# Fitting a minibinder to a fungal N-terminal domain-containing protein

The surface this binder covers is largely helical, with nonpolar side chains bordered by polar and charged ones. It belongs to a fungal N-terminal domain-containing protein from Mycena albidolilacea, and the sequence shown may be just one domain.

Target: MCDDVTVPIVLGALSLLPNNRYILLALAPTLVVVNVANAQRPTQKLDRVKHAIDGCKELLEGAKLTCARNHAELTDRTRRLSEVAVSASRIQVRLLEKHPDFTTWKGCIKYVRDMHDMWKKIHQCAKDVKEIGTSTFVTIENENQRKSGENIRDCDEICHALGSQASARRRRRLEQALGTGNTTVSYEALAYV

Starting binder, 63 residues: MVKEIIEFMKLLVDIADWFGDDEDDEYARRMHNYFKRRLDNASEDDLKEILIEFLRYLEKRLA

A model of the two together, with the target as the first chain:
Amino acid sequence: MCDDVTVPIVLGALSLLPNNRYILLALAPTLVVVNVANAQRPTQKLDRVKHAIDGCKELLEGAKLTCARNHAELTDRTRRLSEVAVSASRIQVRLLEKHPDFTTWKGCIKYVRDMHDMWKKIHQCAKDVKEIGTSTFVTIENENQRKSGENIRDCDEICHALGSQASARRRRRLEQALGTGNTTVSYEALAYV
Amino acid sequence: MVKEIIEFMKLLVDIADWFGDDEDDEYARRMHNYFKRRLDNASEDDLKEILIEFLRYLEKRLA
């Protein structure tokens, strides 16, 4: 919201300046507005990363219960996720301890450079969590495929057993029809398999 | 003074990275490097043009 209006206003104002000497007068308000508008983005990204870590942790705990044959692999991913969580926590501490010195040019520059360095580290944490989560989803889906294959085999066995029973009943009914009367074979039992 | 202006313009280029949440925004990376190089080679006469180009880039990116 603030970003959408700020850029056109500054661009319009800058276009009115007669030469490069007055760029300093336009640059200072631009830096202040851009810094204020963006000041919370690293903190917001870190909060999103922390929520993603919690979601991934829940995913891994659930996967350990349903994918027992992958327990060692999932335990390793849990260890890796804990390392990312430690890194995110260290960044959080640095953000909370940050004391900006806005009274000098050098203080402003140092603050922004430090925040940019932290943003890069937060970005790496986000990538690491996404990789762990994606790998875990693949593990879960592979297990789901295996379980569905078992269910298909179980259903095939039941259908084969029911077909064998129907064939035996059909043979008995044919033997009865040839000797006495006609008895209709029930197909309803086959339809419910 | 000019050096300080260039350093602040480089800070604006760094802050622009924060608008992107995408992990693999190649266009943003190329534009970041472009503006850094322009500022490394800039004279005082170039600064207004570079700032206008950068602000137009930001406007397009935020749209």

The binder initially touches the target through its first helix, the following loop and its third helix. All structures and binding changes here are computational predictions, not measurements. Each candidate modifies the best design so far and is compared with it, beginning with the starting binder. Replacements always refer to binder residues.

## Candidate 1

What does D14->S + F19->W + K48->F + L62->R do to binding?

The candidate comes out behind in the prediction. No reliable bound arrangement emerges, so only the old contacts offer clues. In helix 1, D14 lies against target H116, and F19 against N38 and R41. In helix 3, L62 hardly reaches the target, while K48 hydrogen-bonds to the backbone of target L14 and L17. Phenylalanine's ring cannot make such bonds, although any of the replacements could be responsible.

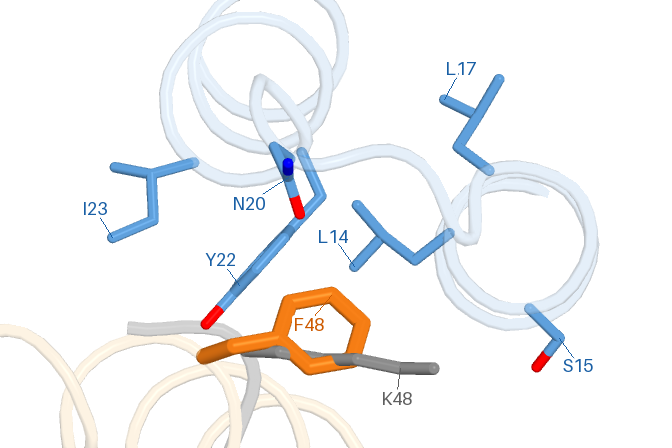
K48->F, with the old side chain gray, the new one orange and target residues, including L14, L17 and I23, blue. In every panel, a dashed line is a polar contact in that particular model; a bond that most other predictions lack is treated as absent in the text.

## Candidate 2

How does L51->N fare?

It is predicted to be neutral and is not kept. In helix 3, L51 rests on target L14 and L27, whereas the polar asparagine only grazes these and L24. Binder I52 also loses touch with target L11. The leucine's packing therefore seems dispensable here.

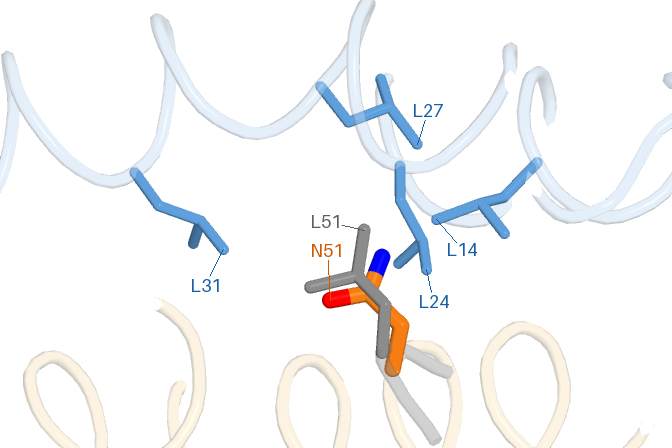
L51->N beside target L14, L24, L27 and L31.

## Candidate 3

What follows from E4->D + M9->I + L51->Q?

The combination is predicted to diminish binding, and its placement on the target is uncertain. In helix 1, E4 has no lasting contact to lose, but M9 meets target L27, which a shorter, branched isoleucine may reach less easily. Polarity at 51 is an incomplete explanation, since asparagine is tolerated there.

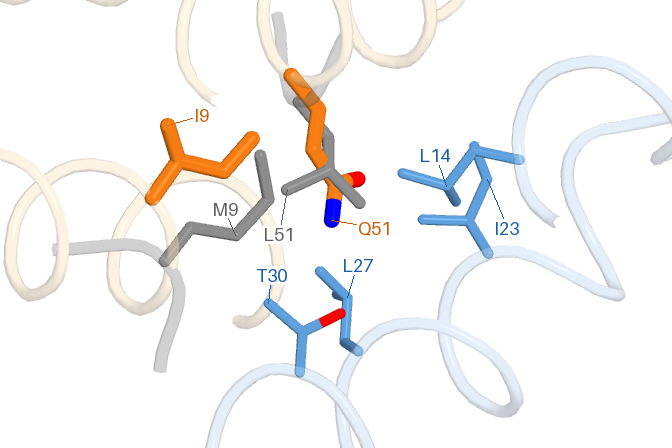
L51->Q and M9->I near target L14, I23, L27 and T30.

## Candidate 4

Where does F8->V + F19->D + D21->A + R56->F rank?

It scores below the best design so far, with no dependable model of the complex. Valine would fill less of the space F8 occupies among target L31, W105 and I109. Alanine cannot keep the salt bridge from loop residue D21 to target R48. F19's ring and R56's contact with target L11 also change, so the cause cannot be isolated.

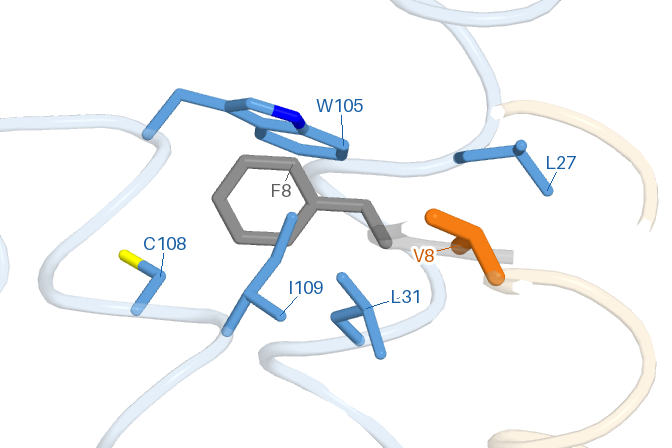
F8->V among target L27, L31, W105, C108 and I109.

## Candidate 5

What is the effect of L11->F?

This replacement is expected to hurt. The original leucine in helix 1 sits against target V112, and the variant finds no convincing placement. Both side chains are hydrophobic, so shape is the likelier problem: a rigid ring may not fit this close to the target helix.

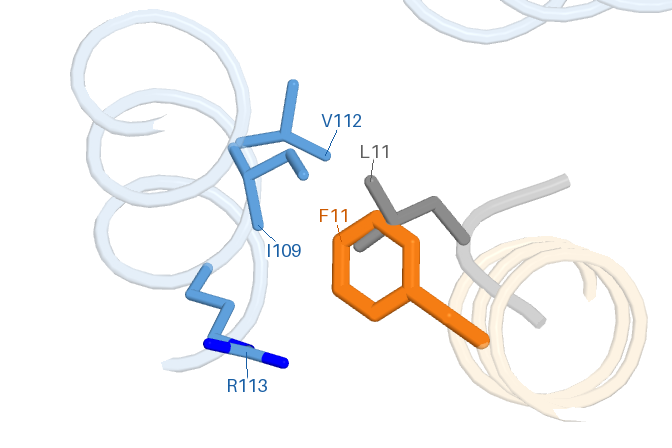
L11->F facing target I109, V112 and R113.

## Candidate 6

How does F8->L + D14->P + E44->H compare?

Predicted binding is about the same, and the changes are not adopted. The binder shifts, with L8 retaining target L31 and W105 but losing I109. P14 still meets target H116, although proline usually strains a helix. In helix 3, H44 leans on target L24, whereas E44 only brushed N20, and binder D45 gains a backbone hydrogen bond with target N19. Gains and losses may cancel.

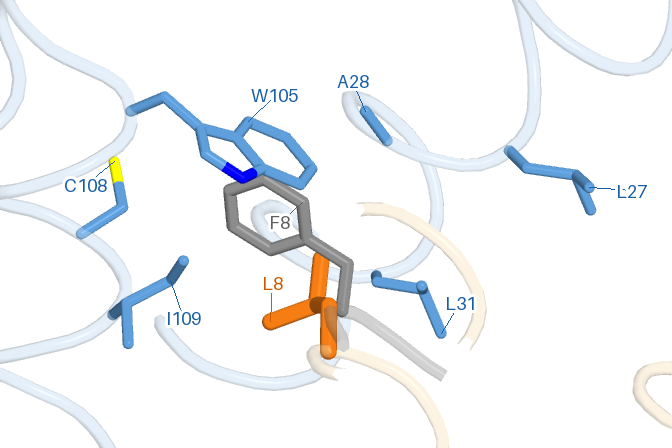
F8->L near target L31, W105 and I109.

## Candidate 7

Does L12->I make a difference?

The prediction is essentially unchanged, so leucine stays. In helix 1, isoleucine keeps the contact with target L31 and adds L27. Nearby, binder I15 gains a backbone hydrogen bond with target N38, and F19 trades target R41 for A37. Rearranging a side chain of the same size apparently brings no net benefit.

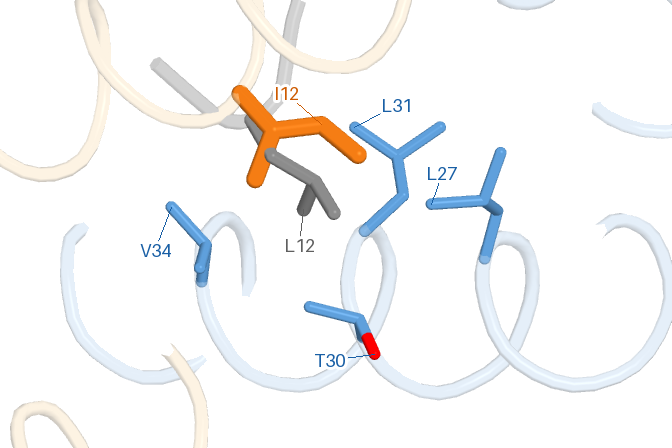
L12->I beside target L27, T30, L31 and V34.

## Candidate 8

What happens with D17->F + K48->F + L51->Y?

These replacements are predicted to be deleterious together, and the binding position is unresolved. D17, in helix 1, only skims target H116 and W119. K48 again loses its hydrogen-bonding group, and the larger rings at 48 and 51 may crowd the surface around target L14. Neither explanation is tested separately.

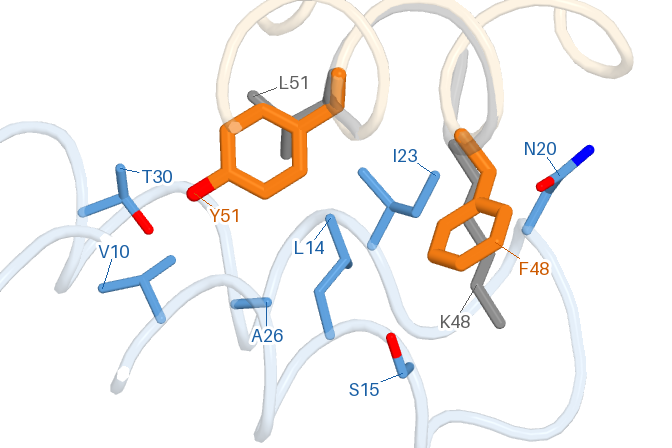
K48->F and L51->Y, laid onto the earlier design's pose, near target L14, I23 and A26.

## Candidate 9

What should we expect from E4->A + K48->M + L51->R?

The candidate falls behind in the prediction and has no trustworthy bound structure. E4 has no stable contact to give up. Methionine keeps much of lysine's reach but lacks the amine suited to bonding with the target backbone. Arginine brings a charge beside target L14 and L27. Either helix 3 change could be costly.

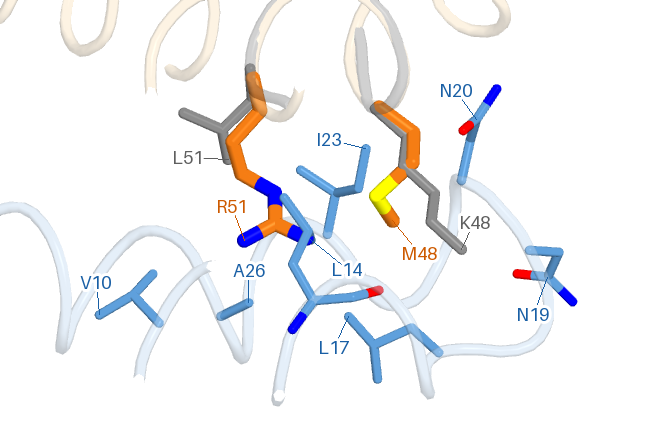
K48->M and L51->R, laid onto the earlier design's pose, near target L14, L17 and I23.

## Candidate 10

How does the binder respond to L11->M + F19->M + L62->H?

The combination is predicted to boost binding greatly and becomes the best design so far. M11 keeps target V112 and extends to R113 and H116. M19 keeps target N38 and R41 and adds W119. H62, previously a marginal leucine, hydrogen-bonds to target R41, while binder D14 gains a hydrogen bond to H116.

Flexible methionine may follow the surface at 11 where phenylalanine could not. Still, the credit belongs to the whole set.

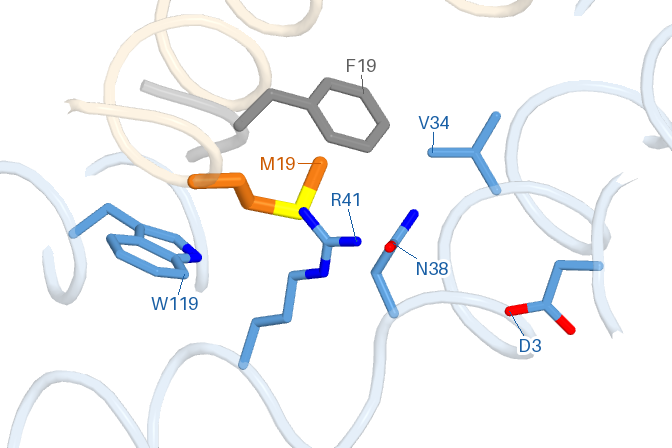
F19->M near target V34, N38, R41 and W119.

## Candidate 11

With these changes in place, what does I15->Y do?

It is expected to hurt badly. In helix 1, I15 nestles against target M115, H116 and W119. Tyrosine keeps M115 but turns to L31, V34, Y111 and V112, and hydrogen-bonds to N35. The binder moves, and its M11 loses target R113 and H116. Accommodating the large ring seems to cost more than the new contacts return.

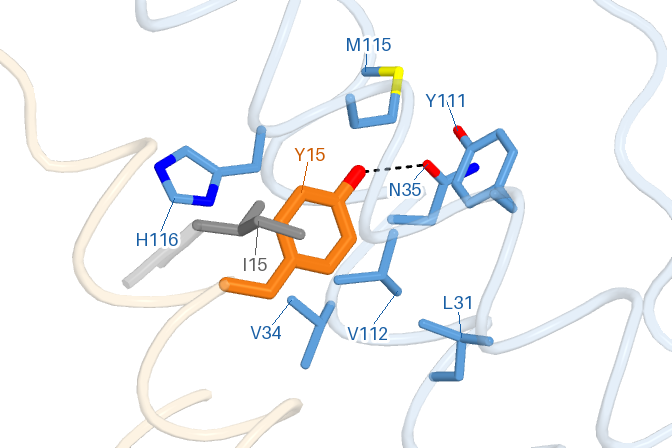
I15->Y among target L31, V34, N35, Y111, V112 and M115.

## Candidate 12

What is the outcome of L12->F?

It comes out ahead in the prediction and is carried forward. In this background, L12 only grazes target L31 and V112, whereas phenylalanine settles against L27 and L31. As the binder shifts, its D21 forms a salt bridge with target R48, and its F8 exchanges W105 for L24 and A28. The ring plausibly fills spare hydrophobic space, which fits the neutral result for the smaller isoleucine earlier.

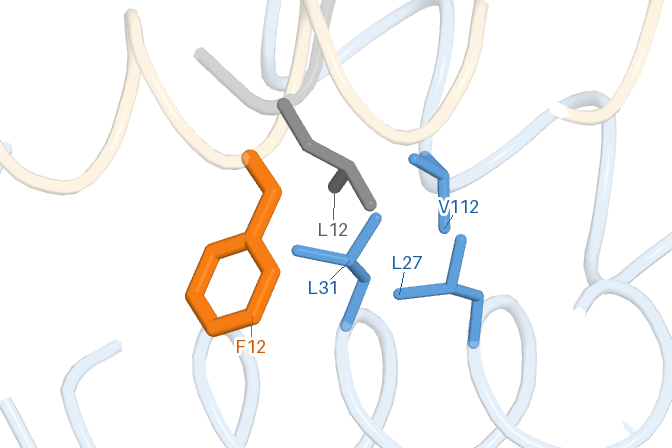
L12->F beside target L27, L31 and V112.

## Candidate 13

How does E4->R + D24->T + I52->A perform?

It scores far below the best design so far, and no clear binding arrangement is predicted. Threonine cannot preserve the salt bridge between loop residue D24 and target K130. Alanine offers less surface than I52 does to target L11, and arginine reverses the charge at the lightly engaged position 4. Their separate costs are unknown.

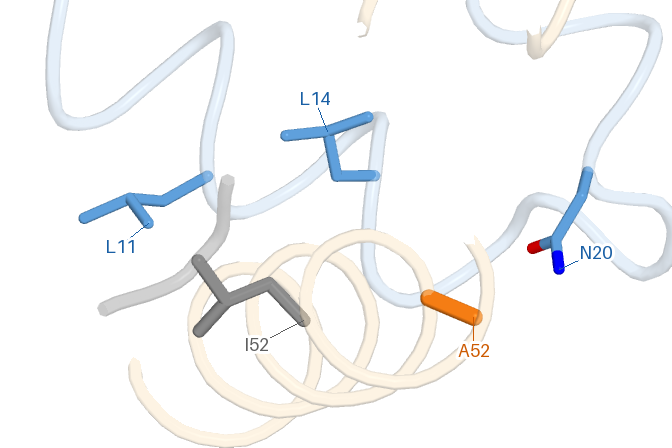
I52->A, laid onto the earlier design's pose, near target L11, L14 and N20.

## Candidate 14

What comes of L47->R + K48->L + I52->L + R56->Y, all in helix 3?

The set is predicted to diminish binding sharply. R47 makes no lasting contact, while L52 and Y56 still touch target L11. L48 lies against target L14 and I23 but lacks lysine's hydrogen bonds to the backbone. Binder E44 gains a hydrogen bond to target N20, yet F12 loses target L27. These losses may contribute, though they do not clearly explain so large a drop.

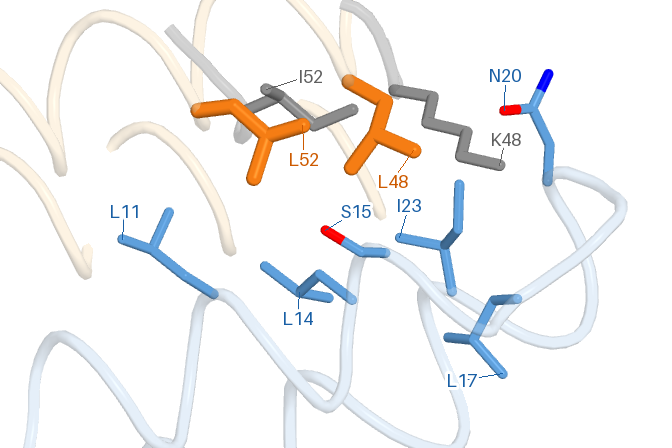
K48->L and I52->L near target L11, L14, L17 and I23.

## Candidate 15

What results from F8->M + G20->A + L51->N + H62->L?

The combination is predicted to be beneficial and is kept. The binder shifts, and M8 lies against target W105, C108, I109 and V112, leaving F8's partners L24, A28 and L31. Binder M1 and E4 also reach W105. N51 touches target L27 and hydrogen-bonds to T30 and the backbone of A26.

Position 62 gives up histidine's contact with target M1, and the restored leucine makes a backbone hydrogen bond with R41. A20, like glycine, scarcely meets R41 but may steady helix 1. Because L51->N alone is neutral in the starting binder, its new bonds probably depend on the accompanying or earlier changes.

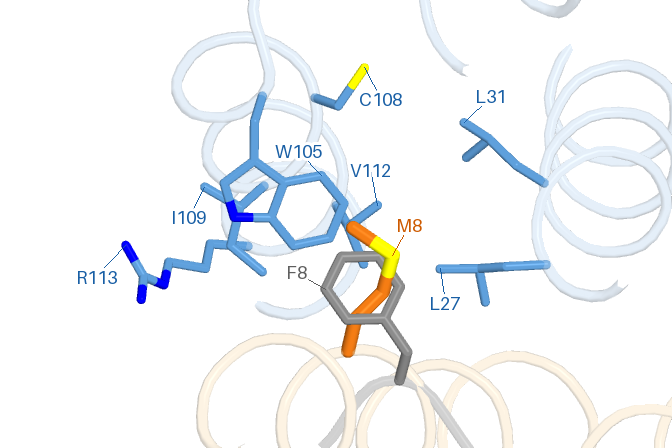
F8->M near target W105, C108, I109 and V112.

## What this target wants from a binder

Candidate 15 is the best design overall, with predicted binding far above the start and a confidently modelled interface. It carries F8->M + L11->M + L12->F + F19->M + G20->A + L51->N.

Final binder: MVKEIIEMMKMFVDIADWMADDEDDEYARRMHNYFKRRLDNASEDDLKEINIEFLRYLEKRLA

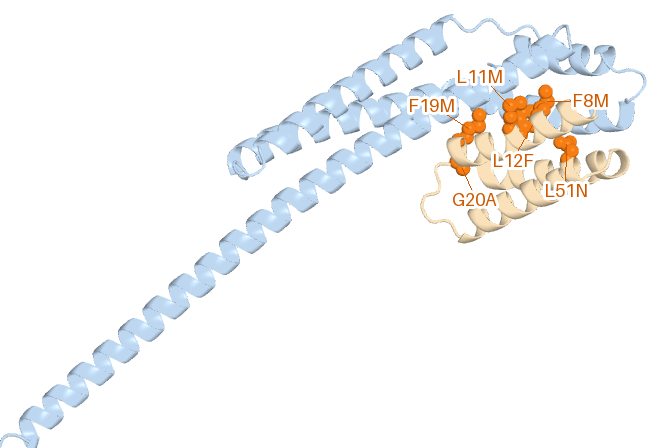
The final complex, with the target pale blue, the binder pale orange and side chains that differ from the start as orange spheres.

The predictions favor a hydrophobic face on helix 1. Binder M8 and M11 cover the target helix from W105 to H116, while I15, W18 and M19 gather around target W119. The methionines all arrive in groups, so their individual value is uncertain. Position 12 has direct support for an aromatic ring, which finally rests on target T30, L31, V34 and V112.

Around that face, the models favor acidic residues opposite the target's positive charges: binder E4 pairs with K106, E7 with R113, D21 with K45 and R48, and E23 with K130. Helix 3 supplies a small hydrogen-bonding side chain at 51, with nonpolar F54, L55 and L58 along target P29, T30 and V33.

The predictions argue most directly against phenylalanine at 11 and tyrosine at 15. Candidates that remove K48 or a loop salt bridge also score lower, but always carry other changes, and K48 is not among the final contacts. Extra bulk is favored where there appears to be room, as at 12, and disfavored where it displaces neighboring contacts, as at 15.